# Substitutions in an antibody Fv against a Rhodopseudomonas HEPN domain-containing protein

The target was a HEPN domain-containing protein from Rhodopseudomonas.

Target sequence: MSSNDPISWLELAKCDATAARRLLLPPASVQQAAYFVQQAAEKAAKARLIDRGIAFPRHGGRGHDLVALAELLPGDDALKAAFAEISVITPWATAFRYPSDDPATEPQLTVQEITQRLQQVEDTIDALAGIFGDHTGS

Starting Fv, with the heavy chain (HC) and light chain (LC) each numbered sequentially: VH: QVQLVQSGAEVKKPGASVKVSCKAFGYVNRYGVVHWVRQAPGQGLEWVGWILPVINVPRYAQKFQGRVTMTRDTSISTAYMELSRLRSDDTAVYYCARTARPFDVSRMAYWGQGTMVTVSS VL: DIQMTQSPSSVSASVGDRVTIACQASQSISDSLNWYQQRPGKAPQLLIYKASNLQSGVPSRFSGSGSGTDFTLTINSLQPEDFATYYCQQYKSEPFTFGGGTKLEIK

Nothing here was measured at the bench: the structures and all effects on binding were computed predictions.

## Step 1: HC Tyr31→Asp

HC Tyr31, in CDR-H1, rested against Ala127 on a target helix. With aspartate in its place, the variant ranked lower than the starting design, which stayed on as the template (the best design so far).

The variant could not be placed reliably on the target, so there were no new contacts to inspect. A short carboxylate was probably a poor replacement for a broad ring lying over an alanine methyl group.

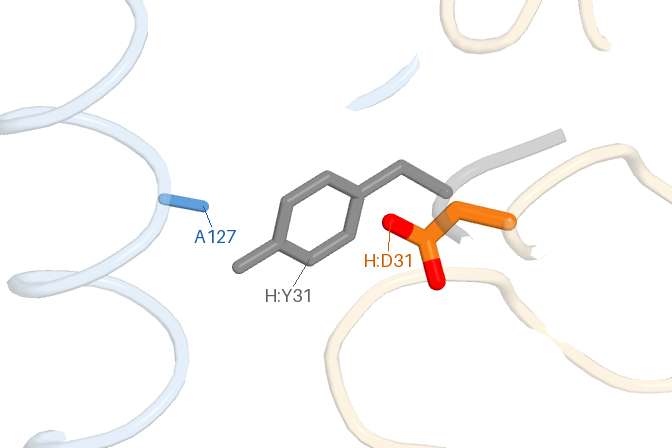
HC Tyr31→Asp beside target Ala127, with the old side chain in gray, the new one in orange and the target residue in blue. Here and below, any dashes link polar atoms that lie close in one sampled model; only those that persist from model to model count as bonds in the text.

## Step 2: HC Ser106→Asn

HC Ser106, in CDR-H3, only grazed Asp76 in a target loop. The asparagine variant underperformed in silico and was dropped.

Its binding mode was uncertain, and so faint an original contact did little to explain the result. The larger amide may have crowded CDR-H3 or changed its preferred shape.

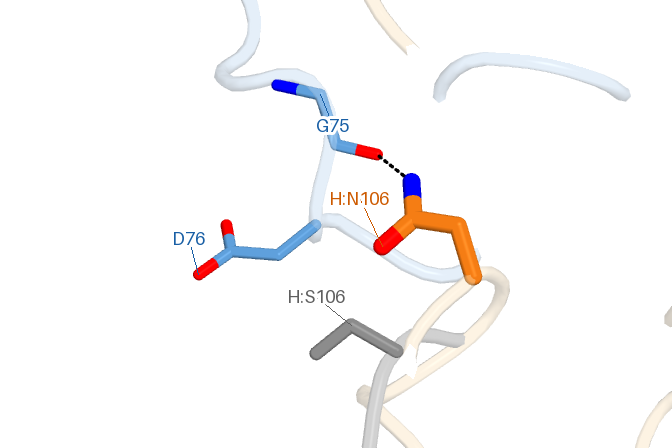
HC Ser106→Asn with target Gly75 and Asp76.

## Step 3: HC Phe103→Asn

HC Phe103, also in CDR-H3, lay against target Ala78 and Ile131, and its backbone hydrogen-bonded to that of Ala78. Predicted affinity fell when it became asparagine, so the template kept phenylalanine.

No dependable complex emerged. Asparagine could in principle make the same backbone bond, so the likelier cost was losing a hydrophobic ring between nonpolar target side chains.

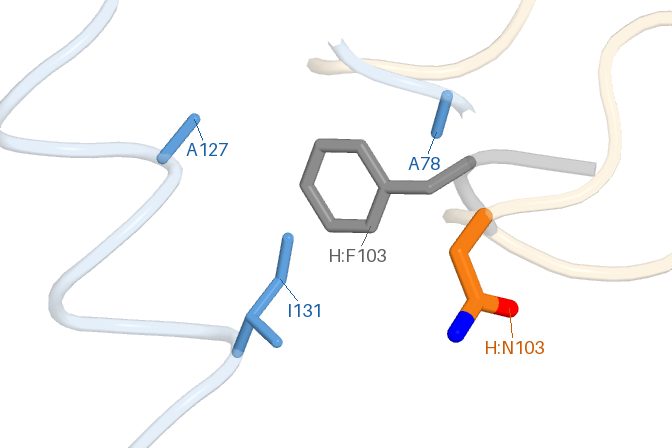
HC Phe103→Asn with target Ala78, Ala127 and Ile131.

## Step 4: HC Tyr31→Leu

This step returned to HC Tyr31 and its contact with target Ala127, now with a nonpolar replacement. Leucine ranked worse than the template and was not kept.

Again the docking was unresolved. Since both aspartate and leucine fell short, hydrophobicity alone seemed insufficient, and tyrosine's reach or flat face may have mattered.

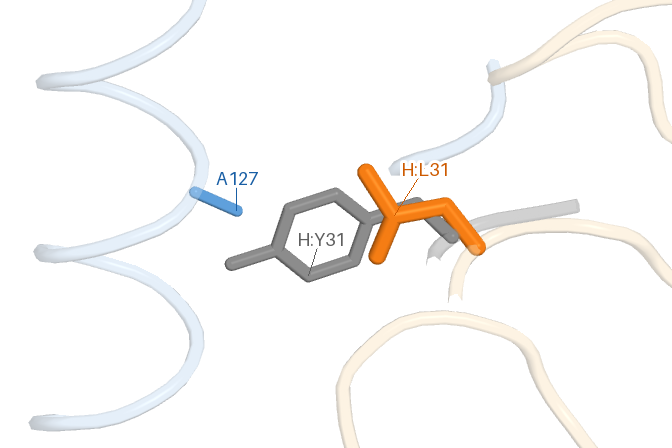
HC Tyr31→Leu next to target Ala127.

## Step 5: HC Ile55→Thr and HC Phe103→Arg

HC Ile55, in CDR-H2, touched target Ala82, Glu85 and Gln120, while HC Phe103 bridged target Ala78 and Ile131. With threonine and arginine in their respective places, predicted binding was weaker, and neither was carried forward.

The variant had no trustworthy pose. Both substitutions made a hydrophobic side chain more polar, and arginine would have brought a charge to a largely nonpolar patch. Either could have been responsible.

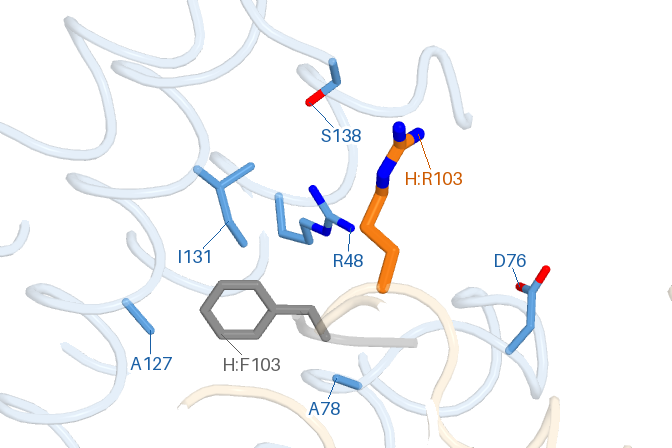
HC Phe103→Arg, with the variant laid onto the earlier design's pose, among target Arg48, Asp76, Ala78, Ala127 and Ile131.

## Step 6: HC Pro53→Val and HC Phe103→Trp

HC Pro53, in CDR-H2, contacted target Ala78, as did HC Phe103, which also reached target Ile131. The valine and tryptophan combination ranked lower, leaving the template unchanged.

Its placement on the target remained unclear. Tryptophan may have been too bulky for the phenylalanine site, or valine may have reshaped CDR-H2, but the pairing prevented any separation of the two effects.

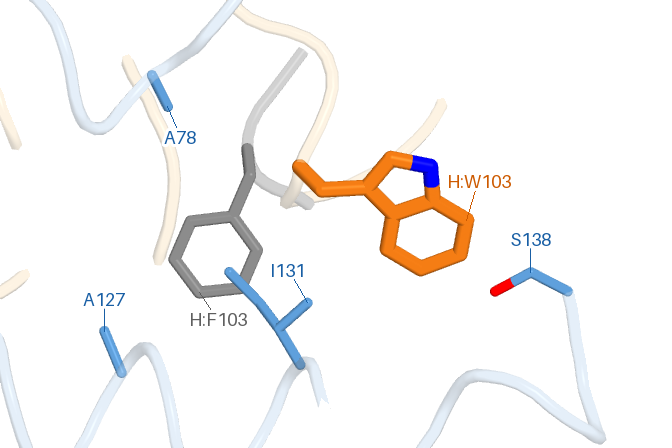
HC Phe103→Trp, with the variant laid onto the earlier design's pose, near target Ala78, Ala127, Ile131 and Ser138.

## Step 7: HC Pro53→Trp

Here HC Pro53, the neighbor of target Ala78, was changed on its own to tryptophan. The variant outperformed the starting design in silico and became the template.

Trp53 itself made no lasting contact with the target, but the Fv shifted. HC Tyr31 gained contacts with target Gly130 and Ile131, and HC Trp50 with target Ala78. Meanwhile HC Leu52 let go of target Ala81 and Glu85, and HC Val54 of target Asp123. The benefit was therefore probably indirect, arising from a different seating against the helices.

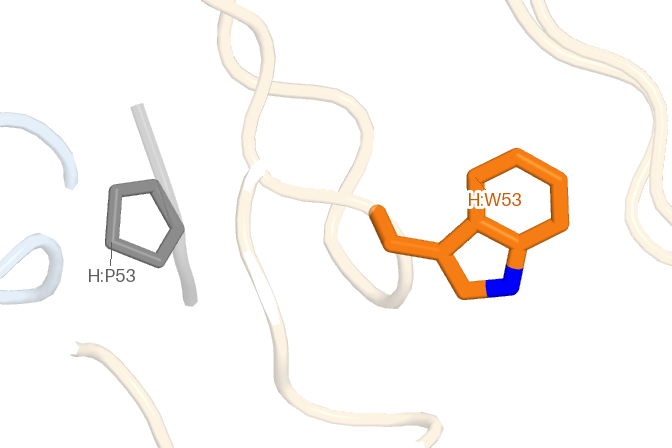
HC Pro53→Trp, with the old binder laid onto the new pose and no target residue close enough to draw.

## Step 8: HC Tyr31→Arg

In the new template, HC Tyr31 spanned target Ala127, Gly130 and Ile131. Predicted affinity fell sharply with arginine there, and tyrosine stayed.

No convincing bound arrangement was found. Arginine had the length to reach this surface, but none of those target residues offered a side chain to pair with its charge. Taken with aspartate and leucine, it suggested that an uncharged aromatic ring suited this stretch of helix.

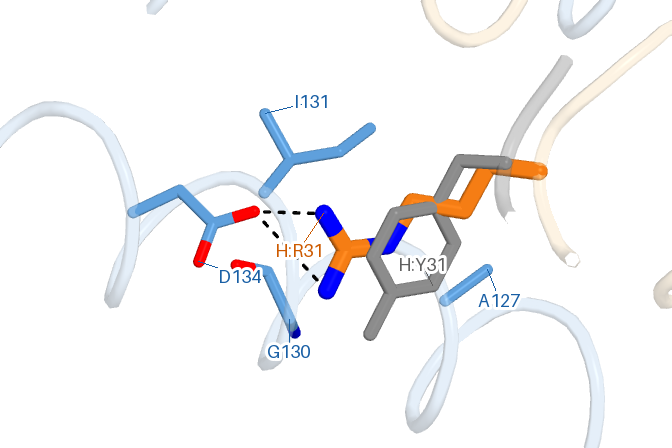
HC Tyr31→Arg with target Ala127, Gly130, Ile131 and Asp134.

## Step 9: HC Val105→Asn

HC Val105, in CDR-H3, nestled against target Asp76 and Ala78 and shared a backbone hydrogen bond with Asp76. The asparagine variant ranked far worse and was discarded.

Its pose was too uncertain to interpret. Valine branches at the beta carbon, which restricts the backbone and keeps its bulk compact. Losing that shape may have disturbed the close fit against the target loop.

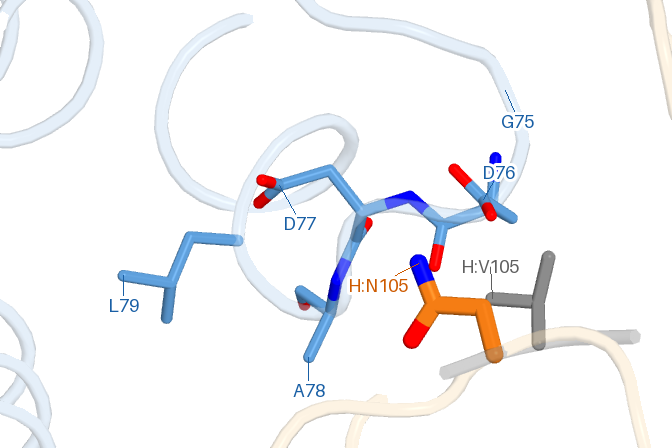
HC Val105→Asn alongside target Gly75, Asp76, Asp77, Ala78 and Leu79.

## Step 10: HC Ala109→Asp

HC Ala109, near the base of CDR-H3, had no persistent contact with the target. Predicted binding was stronger with aspartate, which joined Trp53 in the template.

Asp109 did not engage the target either. The only new feature was HC Asp104 coming close to target Asp76, a like-charge approach that would normally be unfavorable, so the contacts did not explain the gain. An effect on loop conformation was one possibility.

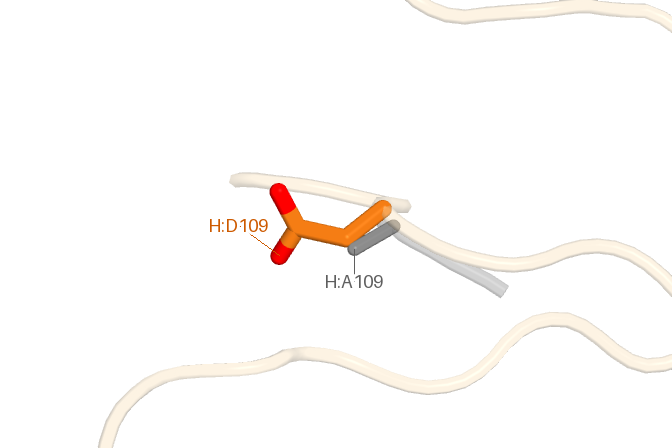
HC Ala109→Asp, with no target residue near enough to be shown.

## Step 11: HC Val57→Phe

HC Val57, in CDR-H2, by now sat against target Ala81 and Ala82. When it became phenylalanine, predicted affinity rose, and the substitution was carried forward.

Phe57 kept the alanine contacts and extended to target Glu85, while HC Ile55 lost touch with target Thr124. Small alanines leave a helix face fairly open, and the ring probably covered more of it than valine could.

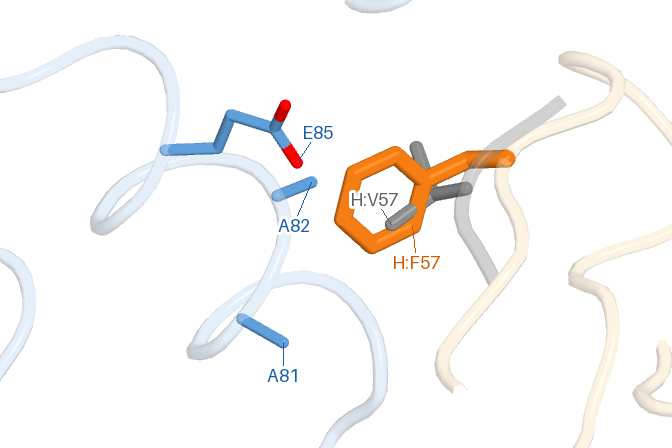
HC Val57→Phe with target Ala81, Ala82 and Glu85.

## Step 12: LC Ser93→Asp

LC Ser93, in CDR-L3, made no consistent contact with the target. The aspartate variant ranked about level with the template, which kept serine.

Asp93 likewise found no partner on the target. The added charge presumably stayed in solvent, where it made little difference.

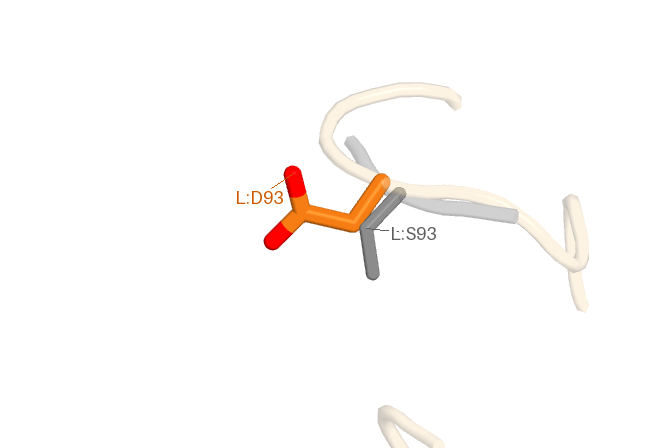
LC Ser93→Asp, with no target residue within drawing range.

## Step 13: HC Trp53→Pro and HC Val105→Thr

HC Trp53, still without a stable target contact, went back to proline. At the same time threonine replaced HC Val105, which touched target Asp76 and Ala78 and bonded to the Asp76 backbone. The pair ranked higher, and both entered the template.

Pro53 made no regular contact, and HC Leu52 lost its contact with target Ala78. Thr105 preserved valine's interactions and added hydrogen bonds to the backbone of target Gly75 and Asp76. Unlike asparagine, threonine supplied a polar group while retaining the beta-branched shape. That was a plausible source of the gain, although neither substitution was tested alone on this template.

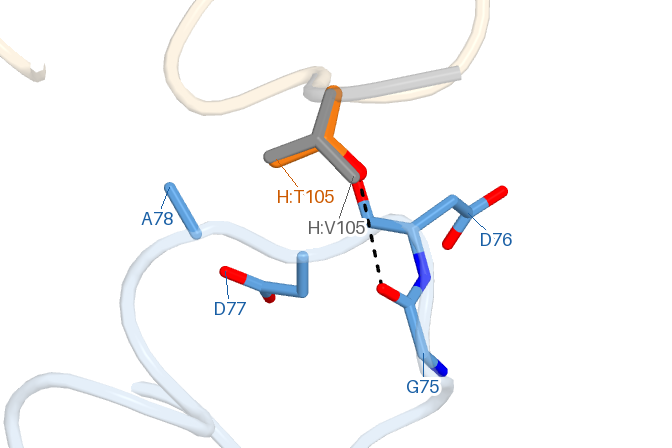
HC Val105→Thr beside target Gly75, Asp76, Asp77 and Ala78.

## Step 14: HC Phe57→Tyr

HC Phe57 covered target Ala81, Ala82 and Glu85, and tyrosine added a hydroxyl to that ring. The variant underperformed the template in silico, so phenylalanine remained.

Tyr57 kept the same neighbors and formed hydrogen bonds to target Glu85 and the backbone of Ala81, so the contacts alone did not account for the loss. Perhaps those bonds failed to repay the cost of stripping water from the polar groups.

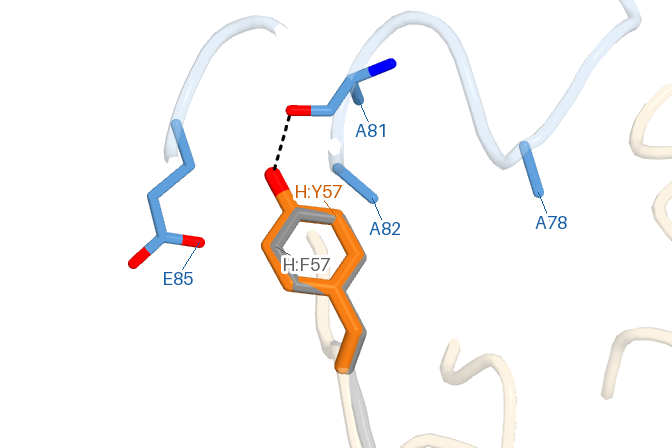
HC Phe57→Tyr with target Ala78, Ala81, Ala82 and Glu85.

## The resulting design: HC Val57→Phe, Val105→Thr and Ala109→Asp

The best design overall was the template from step 13. It ranked far better than the starting Fv, and its interface was predicted with confidence. HC position 53 had returned to proline, and the LC was unchanged.

Final sequence: VH: QVQLVQSGAEVKKPGASVKVSCKAFGYVNRYGVVHWVRQAPGQGLEWVGWILPVINFPRYAQKFQGRVTMTRDTSISTAYMELSRLRSDDTAVYYCARTARPFDTSRMDYWGQGTMVTVSS VL: DIQMTQSPSSVSASVGDRVTIACQASQSISDSLNWYQQRPGKAPQLLIYKASNLQSGVPSRFSGSGSGTDFTLTINSLQPEDFATYYCQQYKSEPFTFGGGTKLEIK

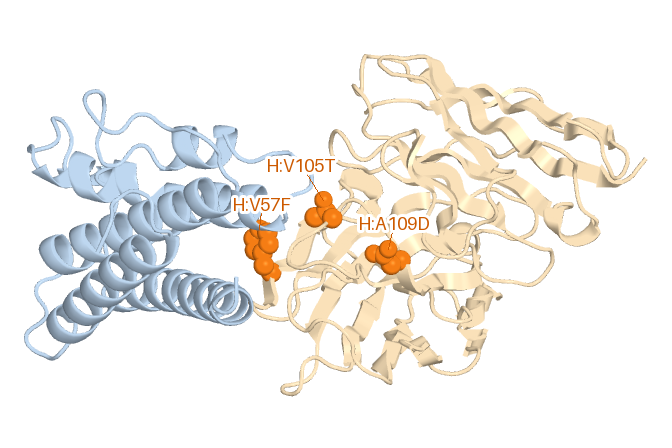
The whole final complex, with the target in pale blue, the binder in pale orange and the side chains that differ from the start as orange spheres.

## What this target wanted from a binder

The predictions favored aromatic rings laid over the target's alanine-rich helical surface. HC Tyr31 covered target Ala127, Gly130 and Ile131, and HC Phe57 covered target Ala81, Ala82 and Glu85. HC Phe103 ended up among target Arg48, Leu79, Ala127 and Ile131, with its backbone bonded to Ala78. HC Trp50, Val54, Ile55, Arg59 and Pro102 and LC Tyr91 supplied further packing, though none was varied alone.

At the target's Gly75–Asp76 loop, the favored residue at HC 105 was small and beta-branched, with threonine also able to bond to the backbone through its hydroxyl. Serine was preferred to asparagine at HC 106, and aspartate to alanine at HC 109, showing that positions with little or no direct contact could still matter.

The predictions argued against charged or aliphatic replacements for HC Tyr31, asparagine at HC 103 or 105, and a hydroxyl on HC Phe57. Arginine and tryptophan at HC 103 also ranked lower, but were only tried alongside other substitutions. Overall, the modelled interface seemed to reward close shape matching more reliably than extra hydrogen bonds.